# Recognition of a MarR-Family Regulator by a Two-Helix Minibinder

## The target and its site

The target is a DNA-binding transcriptional regulator of the MarR family from Paenibacillus, and the sequence shown may be only one domain of it. The binder is a minibinder of 63 residues, built as two helices. Structures and binding changes alike were computed, not measured in the laboratory.

Target sequence: MSETDKRQACGFASEGDSNQEEKAFGSDAAGRLMHIFSLFRKKKWDQISISGYTSGEIKVLMTLKYKEKSDAEQGFEERSEGGQGLKVSEISNYMRVTSPTITQFINGLEGKGLVERVMDEKDRRAIRVKLTGEGEEIVRQAHEAFKVNFRGLVAHLGEVESDELTRLLTKVYQYMSETEIKLNSSETKKQ

Starting binder sequence: SEEEEEKEEIAFARFFDLMNKIDILRREIKKKKKDNDDDIEFIDFILMLLYLYFIYQYLKSLQ

Co-folded model of the target and the binder:
Amino acid sequence: MSETDKRQACGFASEGDSNQEEKAFGSDAAGRLMHIFSLFRKKKWDQISISGYTSGEIKVLMTLKYKEKSDAEQGFEERSEGGQGLKVSEISNYMRVTSPTITQFINGLEGKGLVERVMDEKDRRAIRVKLTGEGEEIVRQAHEAFKVNFRGLVAHLGEVESDELTRLLTKVYQYMSETEIKLNSSETKKQ
Amino acid sequence: SEEEEEKEEIAFARFFDLMNKIDILRREIKKKKKDNDDDIEFIDFILMLLYLYFIYQYLKSLQ
Repeated sequence: MSETDKRQACGFASEGDSNQEEKAFGSDAAGRLMHIFSLFRKKKWDQISISGYTSGEIKVLMTLKYKEKSDAEQGFEERSEGGQGLKVSEISNYMRVTSPTITQFINGLEGKGLVERVMDEKDRRAIRVKLTGEGEEIVRQAHEAFKVNFRGLVAHLGEVESDELTRLLTKVYQYMSETEIKLNSSETKKQ
Repeated sequence: SEEEEEKEEIAFARFFDLMNKIDILRREIKKKKKDNDDDIEFIDFILMLLYLYFIYQYLKSLQ
């Protein structure tokens, strides 16, 4: 079932079309877009990394910083900023990663001085994990690295093209909002 | 300014949460993987569109 390769071999017309199939999906705009999007699938487009740390370690640090900010308390009640930290179970549930694996990340981060274990004030059998000052700095560096990466894109494109890209992405978003793009197309393909 | 930094932190926290959800979804799809890789490729395409949308949202929040 290697239908992926049929991008060039749909039907009998491999010669009849004098062919650009292997050079492009098709010469029309839709074909060119699909080709470009296929290239992005090969990139690690969803990673934030800092040299010297694994992706999992960075995700744990970011979770310790940002989980409660992202939980929707839109008011300024920052319930988490009391430095209480998170239980391993809370990190595990949020990341959908097993507790033993989270503990391995925590052990490594603690050995690097980026997190510390503290006793839960209300349940002394419970251990919470919180960022140290050094851990906060790594989180800041991770966020800054993300910003630098996207600012580098803007510098590469230039201001005019960056504005145009923004405009085009807005049009794509509007199309998706007005049109049902079917995540259920996998059902159709299963036929 | 301090207001700009706080807005940026909130925007990034939203972006981080969305990326976490996308990562979870991607892992679940890989565990369910059947022999039919076409479904996986289509889902990756949809996730890539969501990623582009979220980049746009984040870039817009930076002004």

The site is largely helical and mixes greasy and charged surface. Phe146 and Phe150 of the target lie beside Lys147 and His143, Tyr66 lies near Lys69, and Trp45 sits in a loop with Asp46 and several basic residues. In the starting model, the binder's helix 1 placed Phe12 and Phe16 against Met62 and Tyr66, while helix 2 reached Phe37, Phe146 and Phe150. Each candidate below was compared with the parent sequence, meaning the best-predicted version up to that point.

## The far end of helix 2, facing Phe150

The R26F/L59I form of the binder was predicted to grip the target about as tightly as the parent sequence, which stayed as it was. Arg26, on helix 1, had no steady partner, and Phe26 lay against the target's Arg41. On helix 2, Ile59 kept Leu59's contact with Phe150. Leucine and isoleucine are similar in size and greasiness, which may be why so little changed.

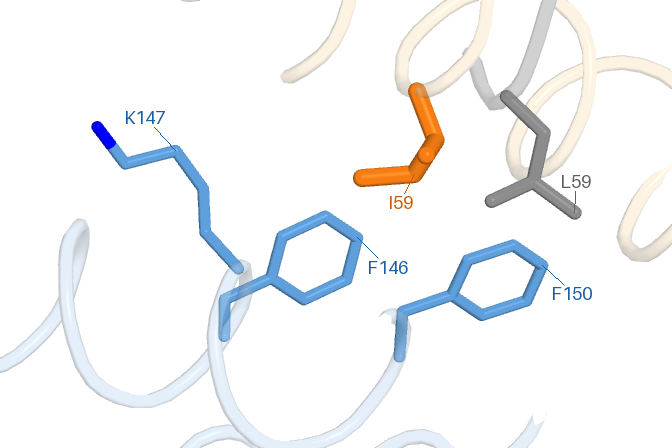
Close-up of L59I near the target's Phe146, Lys147 and Phe150, with the old side chain in gray, the new one in orange and target residues in blue. Dashes in these pictures mark polar contacts in a single prediction; the description keeps to bonds found in a majority of the models.

If L59M were made, binding to the target would probably be improved, according to the model, and the change was carried forward. Leu59 had touched only Phe150, whereas Met59 also reached the target's Lys147 and Arg151. A longer, flexible, greasy side chain plausibly covers more of this surface. As a single change, L59M can take the credit.

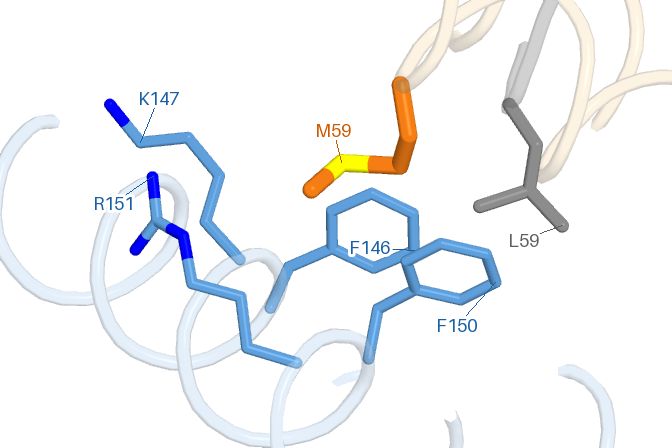
Close-up of L59M with the target's Phe146, Lys147, Phe150 and Arg151.

Next to the parent sequence, the E8A/I55F variant was predicted to bind the target worse, and it was set aside. Glu8, near the start of helix 1, had bridged to Lys147 and rested on His143; Ala8 did neither. Phe55, on helix 2, kept Ile55's contacts with Phe146 and Phe150, but Tyr58 lost its contact with Phe146. The missing charge pair with Lys147 is a likely contributor, though the two changes were not separated.

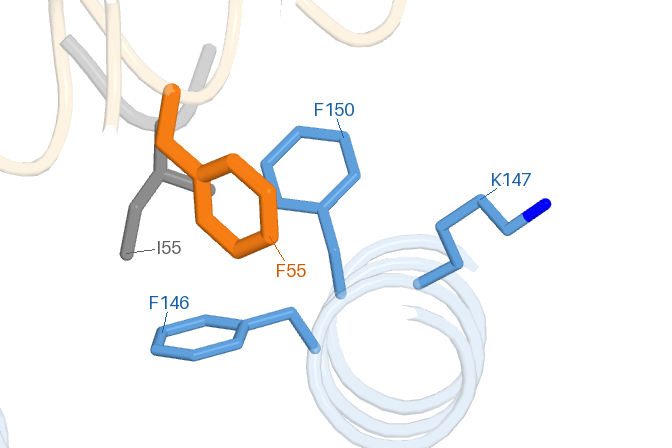
Close-up of I55F with the target's Phe146, Lys147 and Phe150.

The call for L52M/Y58A was that predicted binding was far down, so neither change was kept. Both residues belong to helix 2. Met52 exchanged Leu52's contact with the target's Leu169 for Phe150 and Leu153. Tyr58 had hydrogen-bonded to His143 and covered Phe146; Ala58 did neither, and the whole binder shifted in the model. Alanine's small side chain cannot replace the ring or the hydroxyl, which probably mattered, although L52M was present too.

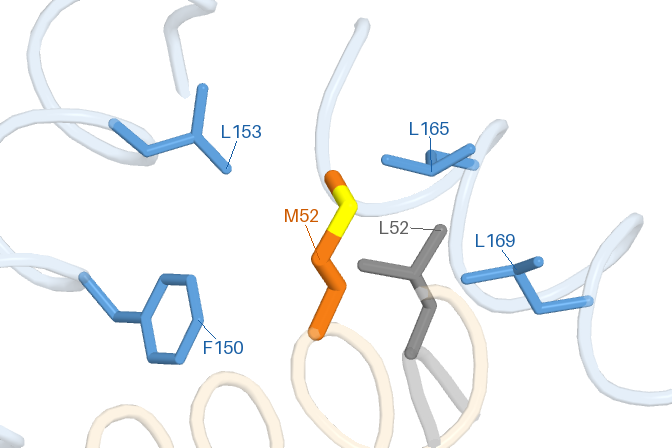
Close-up of L52M with the target's Phe150, Leu153, Leu165 and Leu169.

## The edges of both helices

If F42L was made in this binder, predicted binding to the target stayed about where it was, and the parent sequence was retained. Phe42, early in helix 2, had rested on the target's Met34, and Leu42 lost that contact. The single contact was probably worth little at this edge.

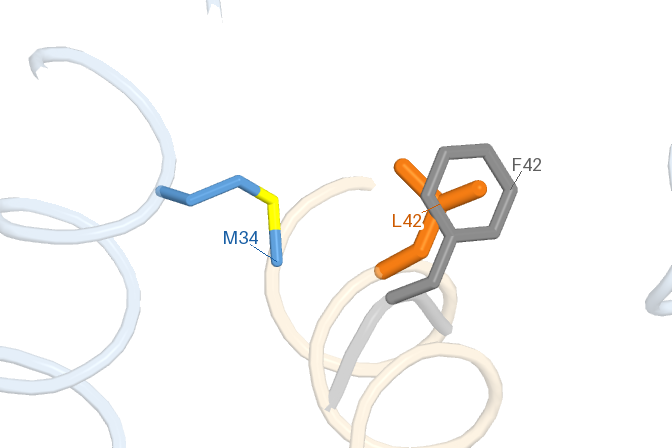
Close-up of F42L beside the target's Met34.

Where I24Y/M59F was made, the binder's predicted affinity slipped, and the parent sequence stood. On helix 1, Tyr24 kept Ile24's contact with the target's Arg96 but lost Met95. On helix 2, Phe59 gained Phe146 but gave up Arg151. Elsewhere, Glu9 lost its hydrogen bond to Tyr66, and Arg26 its salt bridge with Asp46. The loss of these polar contacts may explain the decline, but the pair does not show which change was responsible.

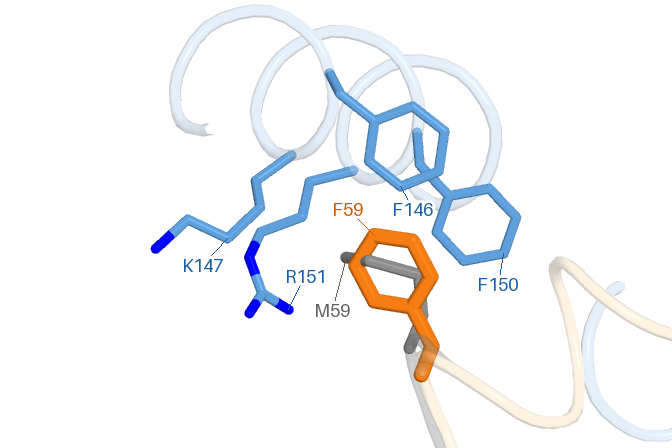
Close-up of M59F with the target's Phe146, Lys147, Phe150 and Arg151.

The I10L/Y53K form of the binder was predicted to grip the target less tightly, and it was not adopted. Leu10, on helix 1, made only slight contact with Lys69 and Glu73, where Ile10 had rested on Glu73. On helix 2, Tyr53 had covered Leu169, Thr170 and Tyr173; Lys53 kept only Thr170. A charged lysine is a poor substitute for an aromatic ring beside leucine and tyrosine, a plausible reason for the loss.

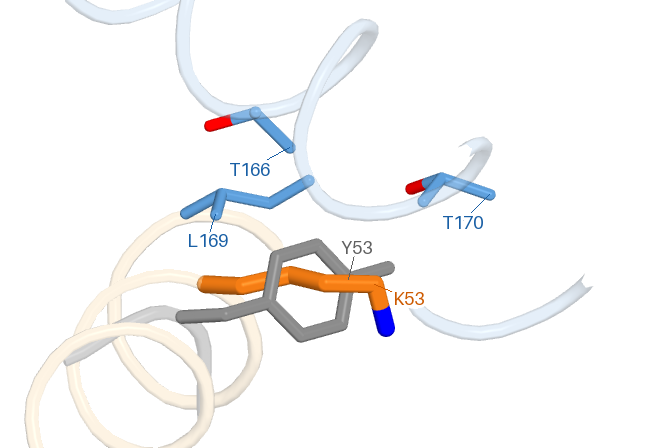
Close-up of Y53K with the target's Thr166, Leu169 and Thr170, the old binder laid onto the new pose.

If A13S/M48L were made, binding would probably be compromised, by the model's estimate, and the parent sequence stayed. Ser13, on helix 1, held Tyr66 but lost Ala13's contacts with the target's Lys69 and Ser70. Leu48, on helix 2, kept Phe40 and Trp45 but lost Phe37. The reduced contact at both positions fits the result without apportioning it.

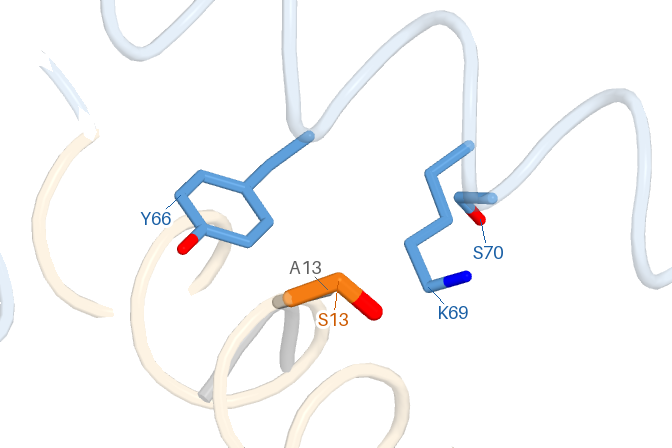
Close-up of A13S with the target's Tyr66, Lys69 and Ser70.

## Helix 1 over Tyr66 and His143

Next to the parent sequence, the F12E/D44K variant was predicted to bind the target far worse, and it was dropped. Phe12 had lain among the target's Met62, Tyr66, His143 and Phe146. Glu12 gained a hydrogen bond to Tyr66 but lost Met62 and Phe146. Asp44, on helix 2, had made only faint contact with Arg41 and Trp45, and Lys44 had no steady contact. Placing a charged side chain in a greasy pocket is the likelier problem, though this remains an inference from a pair.

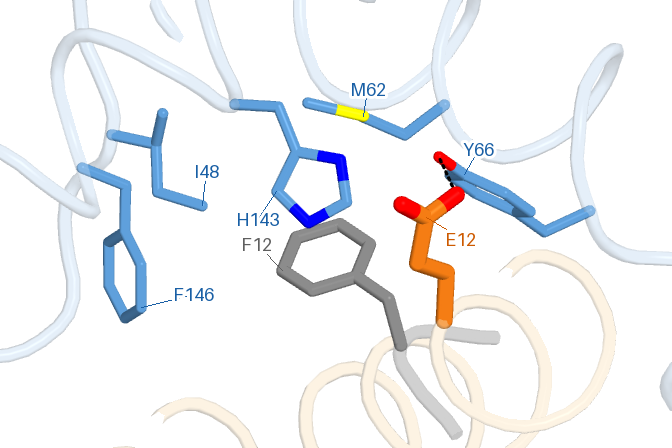
Close-up of F12E with the target's Ile48, Met62, Tyr66, His143 and Phe146.

The call for E9Q/D23W was that predicted binding was up, and both changes were carried forward. Both sit on helix 1. Gln9 kept Glu9's hydrogen bond to Tyr66, added one to His143 and touched Lys69. Asp23 had paired with Lys59 but stood close to the like-charged Asp46; Trp23 hydrogen-bonded to the backbone of Asp46 and covered Ile48 and Lys59. Relief of that repulsion may have helped, but the gain belongs to the pair.

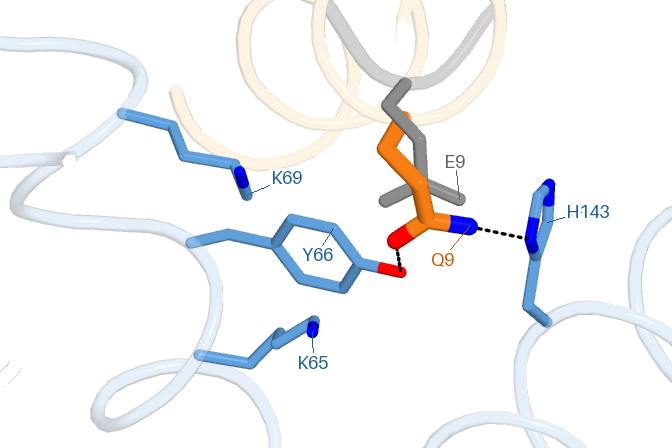
Close-up of E9Q with the target's Lys65, Tyr66, Lys69 and His143.

## The middle of the binder, around Trp45

If E6D/I22Y was made in this binder, predicted binding to the target went down, and the parent sequence was kept. On helix 1, Asp6 gained a salt bridge with Lys69, and Tyr22 added Asp46 to Ile22's contact with Trp45. Elsewhere, Arg26 lost a hydrogen bond to the backbone of Lys43, and Leu47 lost Trp45. With gains and losses so mixed, the contacts do not settle the cause.

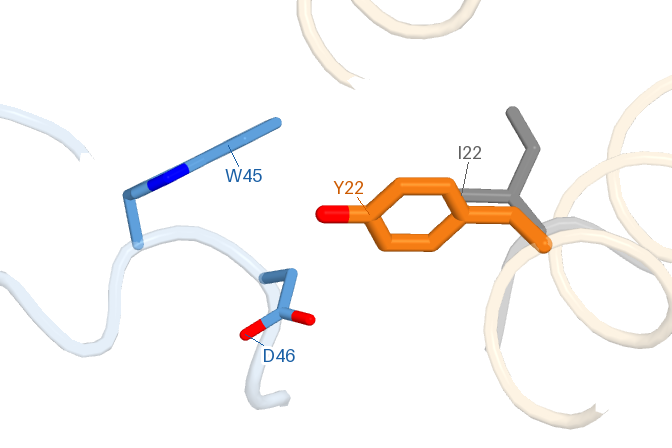
Close-up of I22Y with the target's Trp45 and Asp46.

Where L50I was made, the binder's predicted affinity was roughly preserved, and the parent sequence went on unchanged. Leu50, on helix 2, had touched the target's Tyr173 and Met176; Ile50 had no steady contact. Those contacts presumably contributed little.

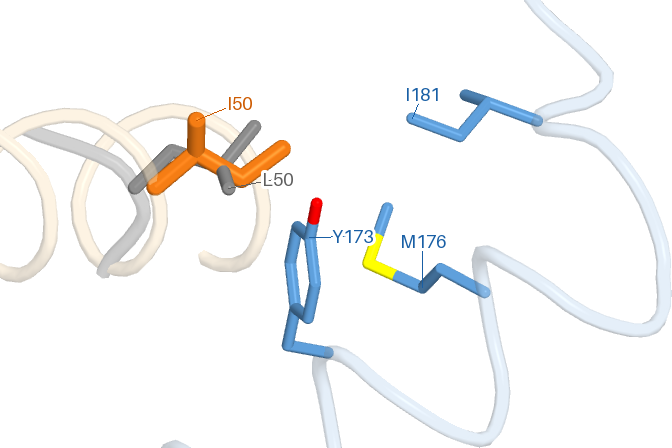
Close-up of L50I with the target's Tyr173, Met176 and Ile181.

The M48R/I55M form of the binder was predicted to grip the target less tightly, and neither change was retained. Both lie on helix 2. Arg48 hydrogen-bonded to the backbone of Phe40 and Arg41 but lost Met48's contact with Trp45. Met55 held Phe150 and added Phe146. A positive charge beside the target's Arg41 and neighboring lysines is a plausible liability, though I55M was not tested apart.

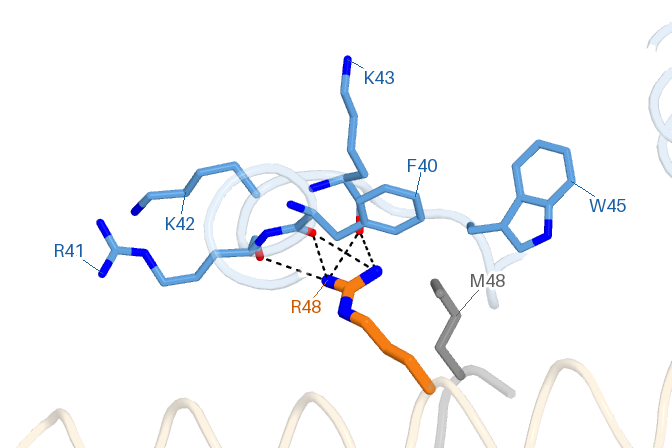
Close-up of M48R with the target's Phe40, Arg41, Lys42, Lys43 and Trp45.

## The aromatic cluster at Phe146

If F16Y/M19F were made, binding would probably be improved, by prediction, and both changes joined the parent sequence. Both are on helix 1. Tyr16 gave up Phe16's contacts with the target's Thr63 and Tyr94, kept Met62 and Tyr66, and gained Phe146. Phe19 held Met19's contact with Phe146 and added Asp46. More aromatic surface near Phe146 may account for the gain, which the two changes share.

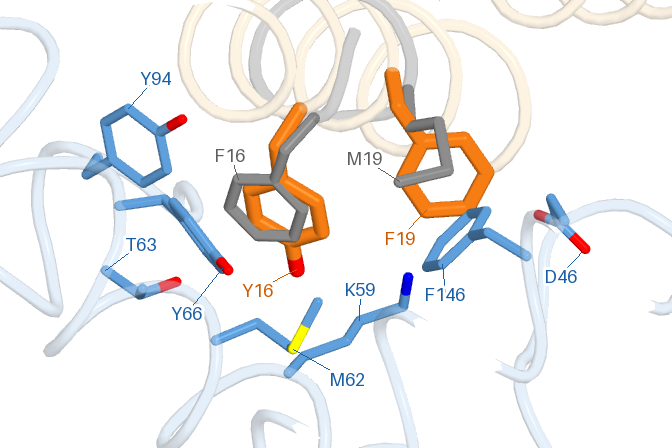
Close-up of F16Y and M19F with the target's Asp46, Lys59, Met62, Thr63, Tyr66, Tyr94 and Phe146.

Next to the parent sequence, the F12W/Y58F variant was predicted to bind the target far worse, and it was rejected. Trp12, on helix 1, lost Met62 but touched Lys147. Phe58, on helix 2, gained Phe146 but lost Tyr58's hydrogen bond to His143, and Gln9 lost its own bond to the same histidine. Phenylalanine has no hydroxyl, so lost polar contact at His143 is a reasonable partial explanation.

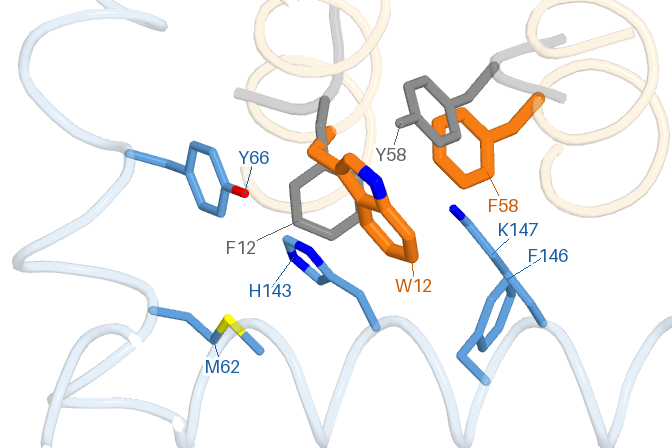
Close-up of F12W and Y58F with the target's Met62, Tyr66, His143, Phe146 and Lys147.

## The start of helix 2, near Arg41

The call for D44N was that predicted binding was about flat, and the parent sequence stood. Asp44 had only grazed the target's Phe40, Arg41 and Trp45, while Asn44 hydrogen-bonded to the backbone of Phe40. Loss of a negative charge near Arg41 may have offset that bond.

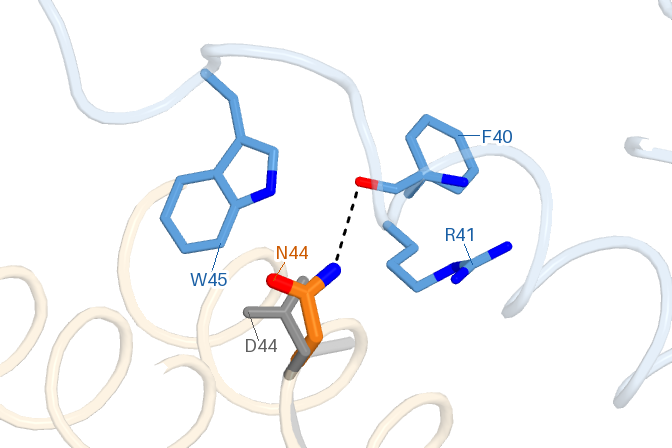
Close-up of D44N with the target's Phe40, Arg41 and Trp45.

## The finished binder

The best candidate overall carried L59M, E9Q, D23W, F16Y and M19F, and was predicted to bind far better than the starting design, through a confidently modelled interface.

Final binder sequence: SEEEEEKEQIAFARFYDLFNKIWILRREIKKKKKDNDDDIEFIDFILMLLYLYFIYQYMKSLQ

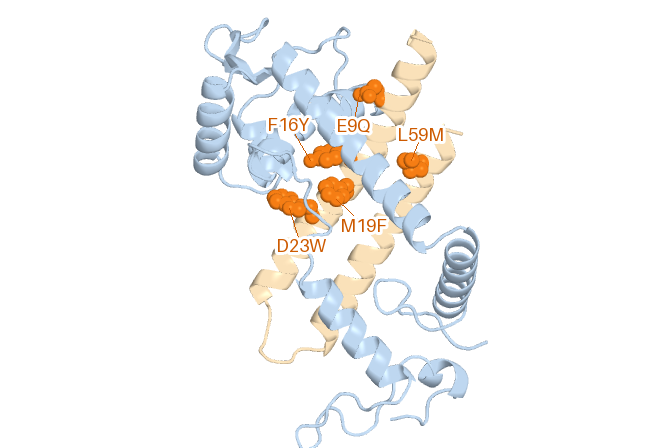
The whole final complex, with the target in pale blue, the binder in pale orange and the side chains that differ from the start as orange spheres.

## What this target wants from a binder

The predictions favor an aromatic core on helix 1. Phe12 belongs among Met62, Tyr66, His143 and Phe146: both glutamate and tryptophan there accompanied large predicted losses, though each came with a second change. Tyr16 and Phe19 extend this core toward Phe146, and Trp23 suits the surface around Asp46 and Lys59 better than an acid did, with the caveat that these gains came in pairs.

Polar groups are favored where they have partners: Glu8 for Lys147, Gln9 for Tyr66 and His143, and Tyr58 for His143. Both replacements of Tyr58 fell in strongly weakened pairs. On helix 2, methionine at position 59 has the clearest support, since it was tested alone. Met48 and Tyr53 also look worth keeping, on less certain evidence.

The predictions advise against charge in the greasy pocket at position 12, added positive charge near Arg41 and its lysine neighbors, and trimming of Tyr58. Positions 42, 44 and 50 look more forgiving, at least toward leucine, asparagine and isoleucine respectively.